Student: What surface of the target does this binder cover?

Tutor: A helical face of the HPt (histidine-containing phosphotransfer) domain-containing protein from Desulfonatronum thiosulfatophilum, where charged, polar and nonpolar side chains lie close together. All structures and outcomes here are computed rather than measured.

Student: The target sequence is: MAPNLLENTQTDQAVSAVFDREGLLRRLMGDEEMVFSIMDMFLKTAAERISELNTRFEKNDMPAIWNEAHAIKGSALNAGFSAIAEVGVRLEQAAKEQDVAHISNLLIELERQYNLAQRFHRQQ

The starting binder, a 126-residue nanobody, is: QVQLVESGGGLVQAGGSLRLSCAVSGRTSSISQVGWFRQAPGKEREFVAGIVWITDRTYVADSAKGRFTISRDNAKNSVYLQMDSLKPEDTALYYCAASEYIRIALMKSPSVYDYWGQGTQVTVSS

The two are predicted to dock like this:
Amino acid sequence: MAPNLLENTQTDQAVSAVFDREGLLRRLMGDEEMVFSIMDMFLKTAAERISELNTRFEKNDMPAIWNEAHAIKGSALNAGFSAIAEVGVRLEQAAKEQDVAHISNLLIELERQYNLAQRFHRQQ
Amino acid sequence: QVQLVESGGGLVQAGGSLRLSCAVSGRTSSISQVGWFRQAPGKEREFVAGIVWITDRTYVADSAKGRFTISRDNAKNSVYLQMDSLKPEDTALYYCAASEYIRIALMKSPSVYDYWGQGTQVTVSS
């Protein structure tokens, strides 16, 4: 029995993965069309939330920034986009601290991660 | 390659309206964001309005809010700038620009746009 080898080692060392397409594919029993649809839906929704994040940042609306970051984090984790989710976590914290400069840099990074994910999705 | 062609500029009296068009051709599916910029003689290029392609979310500079509207027609791969209540201060060469990436945080910066049109002149007389 080796459940601790696979589960603990892979989980602990998978920090900062760009996104886990293979994990999503396995959860969906190899259904490539479903994987594509889930990724497509997530990316469209994320673009709308990123747009809203930028709007709320211009208005200095920290609670709204936190709410949008929280939503992106949750949906990104569900769809296997762990790098996007990690930026969401950092945005939540920066919003709590009202760290305007940090939020600005994190929004640039969020958009960079989104653009990487979108490019890979388009090439499939 | 993406190509942008602006049209619709011209001479108009103050208080009048113009509608600028930006026709986008080539690899249009790679475009994520389009912006309108303007440049008056002796001045730097400044942001006027922008639109995020996939969401249709729009952004308008403070100097143009309430007067200018950006929109697009997906079927024609075109972006429009409707300019109402024009003022002599709006006189400028108007450019459309496109990026393959969403750059909302830096949308007002010309440096994040990959493709530029040649511009269309708008002249507003007193």

Numbering is sequential along each chain, with no antibody scheme. The first candidate is R57N, in the binder's CDR2 loop. What does the arginine touch, and what happens?

Tutor: The starting design cannot be placed reliably on the target, so its contacts are unknown. The change is predicted to be neutral, and the start remains the incumbent, our best design so far. N57 is modelled against target S51 and hydrogen-bonds to it, without evident gain.

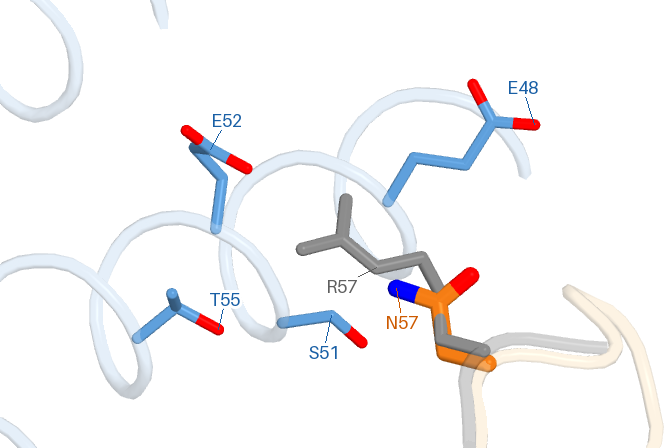
R57N with target E48, S51, E52 and T55; the old side chain is gray, the new one orange and the target's residues blue. Here and below, any dashes link polar atoms that lie close in one sampled model; the description keeps to bonds found in a majority of the models.

Student: What about I102L and A105S together, in CDR3?

Tutor: Again the old contacts are unknown. The pair is predicted to boost binding and becomes the incumbent. L102 rests against target A47, I50 and Y114, and its backbone hydrogen-bonds to N115. S105 makes backbone hydrogen bonds with target N54 and E111, plus a side-chain bond to E111. Leucine plausibly fits a nonpolar patch while serine's hydroxyl suits the carboxylate, but neither change can be credited alone.

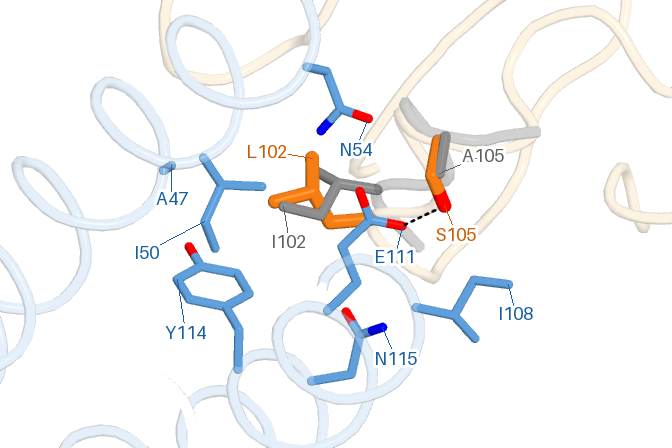
I102L and A105S with target A47, I50, N54, I108, E111, Y114 and N115.

Student: Binder T55, in CDR2, now lies against target A47 and E48. How does T55W fare?

Tutor: It is strongly disfavored by the calculation, and no dependable binding arrangement emerges. The indole may be too large for a site that accommodates threonine.

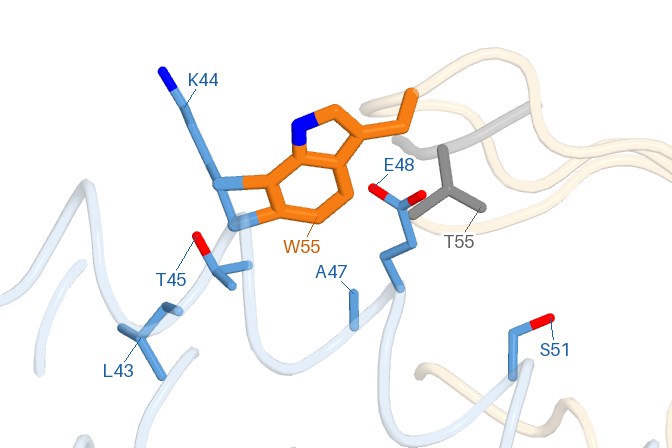
Binder T55W with target K44, A47, E48 and S51.

Student: And S30W in CDR1 with K108N in CDR3?

Tutor: Binder S30 only grazes target R122, as binder K108 does target E58. This candidate is predicted to diminish binding. W30 lies against R122 with a backbone hydrogen bond, N108 has no lasting contact, and binder E100 gains a salt bridge to target R119. These added contacts do not explain the decline.

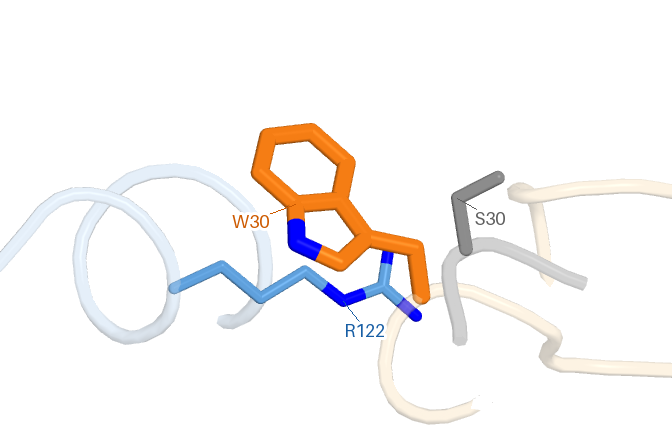
S30W with target R122.

Student: Back at binder T55, beside target A47 and E48, what does T55A do?

Tutor: It is predicted to be highly deleterious, leaving the binder's placement uncertain. Since both a larger and a smaller residue fare badly, threonine's particular size, branching or hydroxyl probably matters.

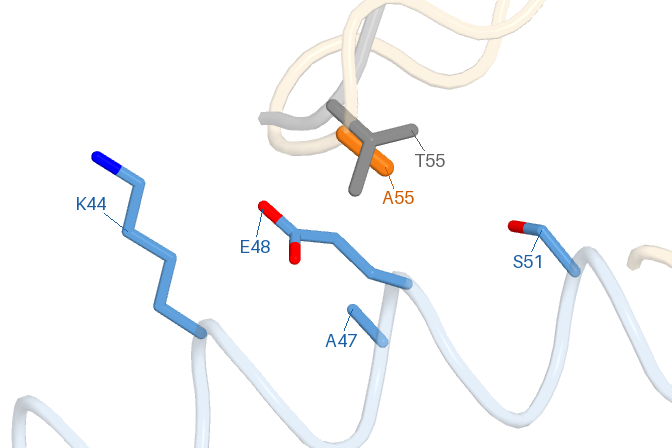
Binder T55A with target K44, A47, E48 and S51.

Student: R103, in CDR3, just brushes target E111. What about R103S?

Tutor: The calculation is essentially indifferent, so the incumbent keeps R103. Serine brushes E111 too, which suggests that arginine's charge contributes little here despite the nearby acid.

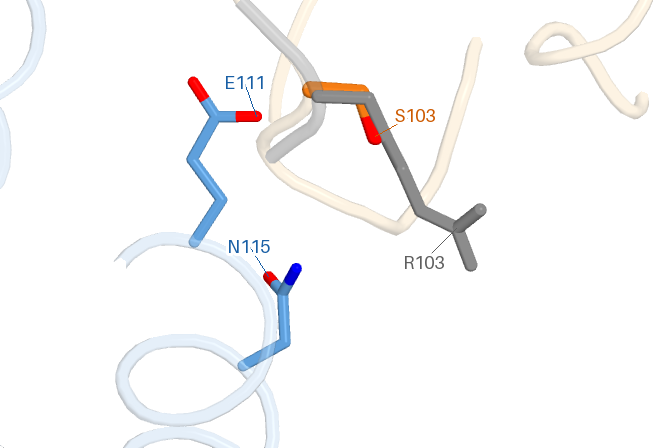
R103S with target E111 and N115.

Student: Suppose CDR3 takes E100D and L102I together?

Tutor: E100 has no persistent target contact, while L102 meets target A47, I50, Y114 and N115. The pair is predicted to be deleterious, and no reliable pose results. Restoring the starting isoleucine moves the side-chain branch closer to the backbone, which may spoil the fit, although E100D could also be responsible.

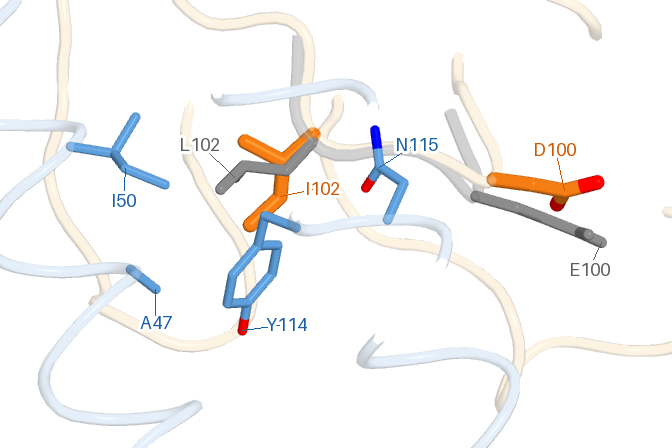
L102I and E100D with target A47, I50, Y114 and N115.

Student: In CDR3, I104 sits against target I50, S51 and N54, with a backbone hydrogen bond to E111. What comes of I104K?

Tutor: It is predicted to diminish binding sharply, with no trustworthy placement to inspect. Lysine probably puts a charge where a nonpolar side chain covers the helix, and shielding a charge from water is costly.

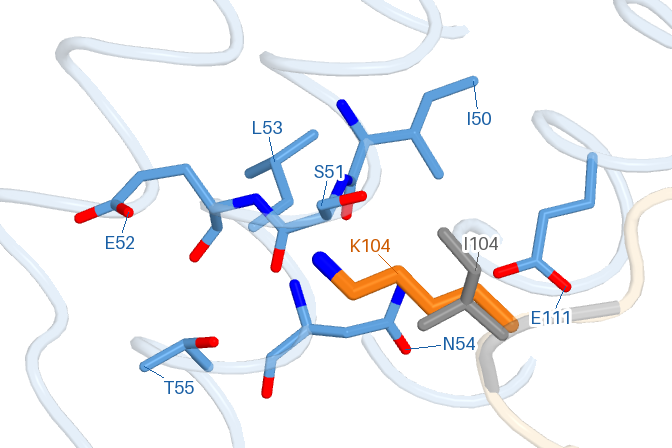
I104K laid onto the earlier design's pose, with target I50, S51, N54 and E111.

Student: What about R57Q?

Tutor: In the incumbent, binder R57 forms salt bridges with target E48 and E52, lies along S51 and E52, and hydrogen-bonds to target T55. The change is predicted to be neutral and is not kept. Q57 still touches S51 and hydrogen-bonds to E52. The salt bridges may add little over a neutral polar contact, as is common where water competes for charges.

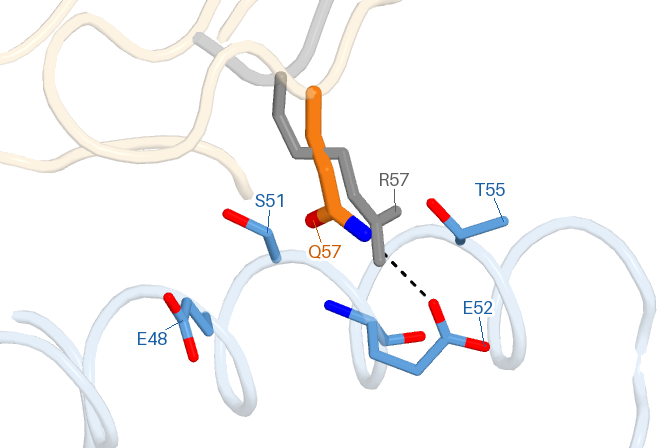
R57Q with target E48, S51, E52 and T55.

Student: And R57V with L102K?

Tutor: R57 has those same contacts, and L102 covers target A47, I50 and Y114. The calculation heavily disfavors this candidate, and its position on the target is unresolved. Lysine on a nonpolar patch is a likely cause, but valine also removes the polar group at binder position 57, and the effects cannot be separated.

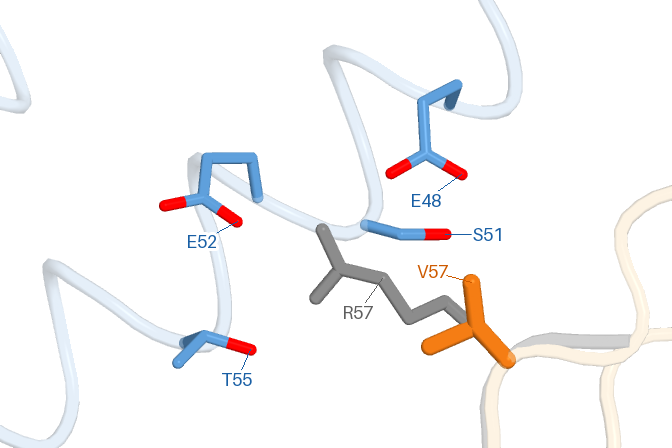
R57V laid onto the earlier design's pose, with target E48, S51, E52 and T55.

Student: How do R103H and I104N fare together?

Tutor: R103 skims target E111, while I104 leans on target I50, S51 and N54. Together they are predicted to be severely deleterious, and the new contacts cannot be assigned. Since position 103 tolerates serine, suspicion falls on the polar asparagine at 104, though histidine is not tested alone.

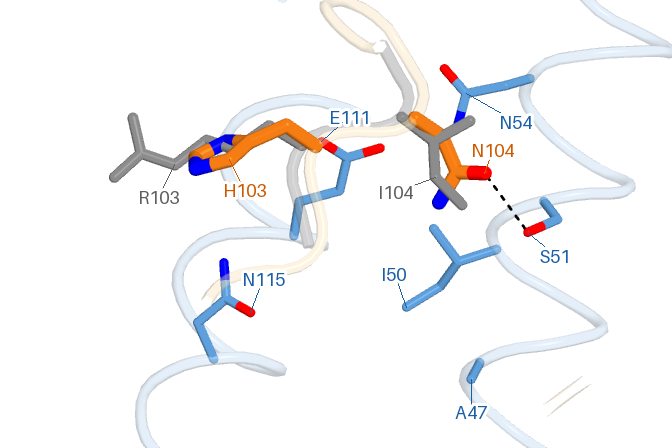
I104N and R103H with target I50, S51, N54, E111 and N115.

Student: What if I104R is the only change at that contact with target I50, S51 and N54?

Tutor: It is predicted to diminish binding greatly, again without a credible pose. Lysine, asparagine and arginine are all far more polar than isoleucine, so this position appears to need nonpolar packing, and perhaps isoleucine's shape too.

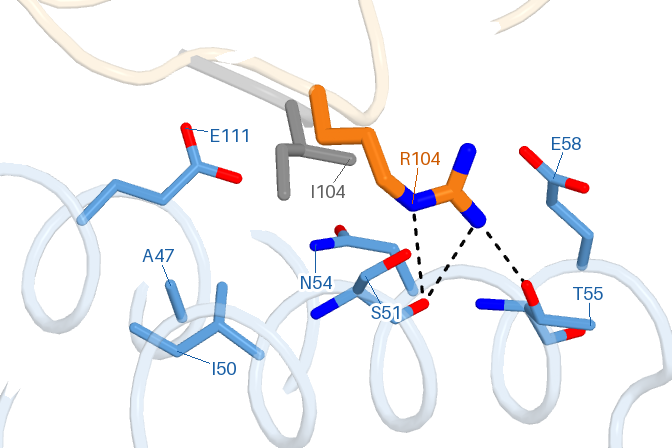
I104R with target I50, S51, N54, E58 and E111.

Student: S109, in CDR3, has no stable contact with the target. What does S109R do?

Tutor: It is predicted to be beneficial and joins I102L and A105S in the incumbent. R109 has no stable target contact either, so contacts do not explain the gain. Longer-range attraction to the target's acidic residues, or an effect on the loop's shape, is only a possibility.

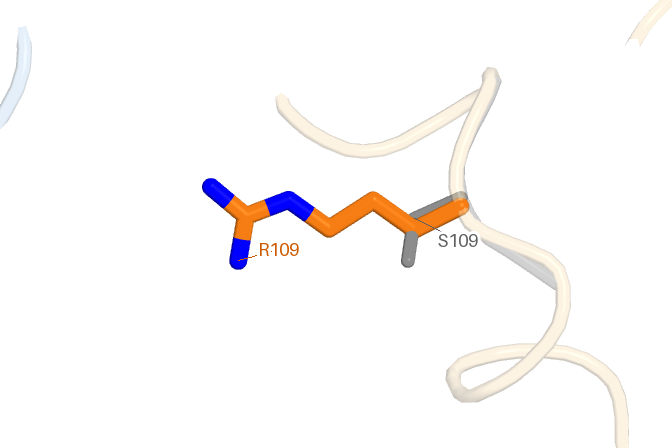
S109R, with no target residue close enough to be drawn.

Student: L106, in the same loop, also lacks a consistent partner on the target. What about L106R?

Tutor: This candidate is favored by the calculation and becomes the incumbent. R106 lies against target I108 and forms a salt bridge with E111. Arginine seems to suit both neighbors, offering a hydrocarbon stem to the isoleucine and a positive tip to the glutamate.

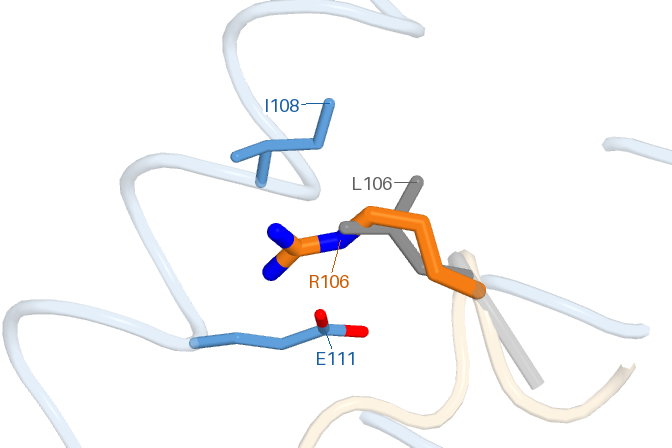
L106R with target I108 and E111.

Student: What happens with S30W and R106Y?

Tutor: S30 has a glancing contact with target R122, and R106 engages target I108 and E111. The combination is predicted to diminish binding. W30 again rests on R122 with a backbone hydrogen bond, while Y106 keeps the I108 contact but loses the salt bridge. That loss is a plausible cause, yet both candidates carrying S30W are disfavored, so tryptophan may share the blame.

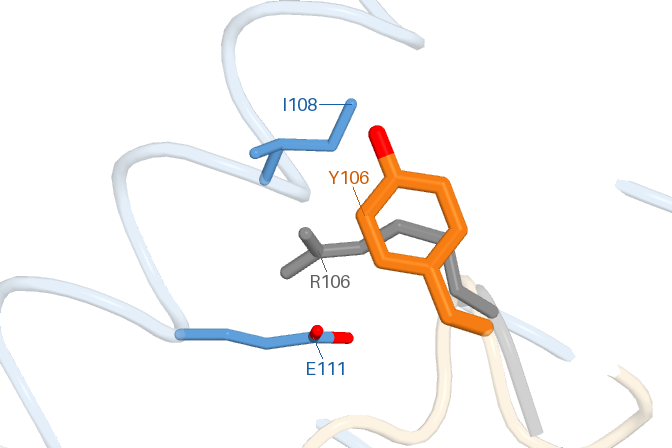
R106Y with target I108 and E111.

Student: Y101, in CDR3, lies against target N115. How does Y101N fare?

Tutor: It is predicted to be deleterious, so tyrosine stays. N101 still touches N115, and the contacts alone offer no explanation. The aromatic ring may cover more surface or help support the loop.

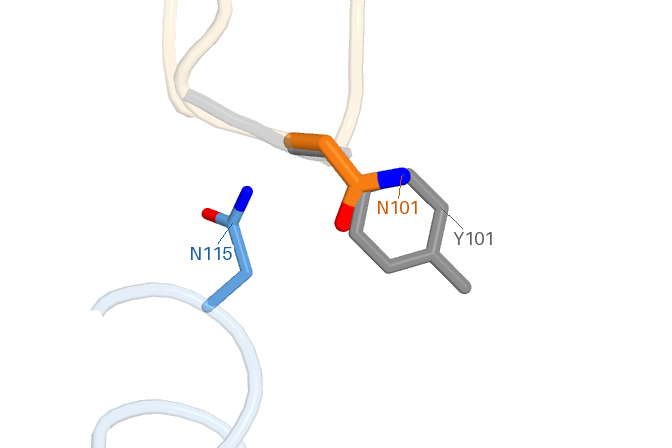
Y101N with target N115.

Student: Which design is best overall?

Tutor: The incumbent carrying I102L, A105S, L106R and S109R. The calculation strongly favors it over the start, with moderate confidence in the modelled interface. Its sequence is: QVQLVESGGGLVQAGGSLRLSCAVSGRTSSISQVGWFRQAPGKEREFVAGIVWITDRTYVADSAKGRFTISRDNAKNSVYLQMDSLKPEDTALYYCAASEYLRISRMKRPSVYDYWGQGTQVTVSS

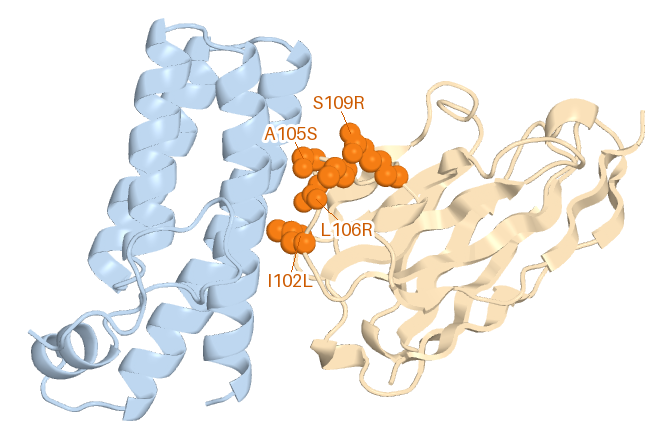
The whole final complex, with the target pale blue, the binder pale orange and the side chains that differ from the start as orange spheres.

Student: So what does this target want from a binder?

Tutor: The predictions favor a nonpolar center supplied by CDR3: L102 against target A47, I50 and Y114, and I104 against target I50, S51 and N54, with backbone hydrogen bonds to N115 and E111 respectively. Beside that center, they favor partners for target E111, namely a small hydrogen-bond donor in S105 and a long positive side chain in R106, which also reaches target I108. Tyrosine is preferred to asparagine at binder position 101, and arginine to serine at 109, for reasons the contacts leave open.

In CDR2, binder I54 touches target K44, though no candidate tests it, and the predictions favor threonine at binder position 55, against target A47 and E48. Binder position 57 accepts glutamine as well as arginine, and position 103 in CDR3 accepts serine.

The predictions argue against charge at binder position 104 and against tryptophan or alanine at 55. Less directly, because the evidence comes from paired changes, they also argue against replacing L102, putting asparagine at 104, giving up the charge at 106, or adding tryptophan at 30 merely because it makes more contact.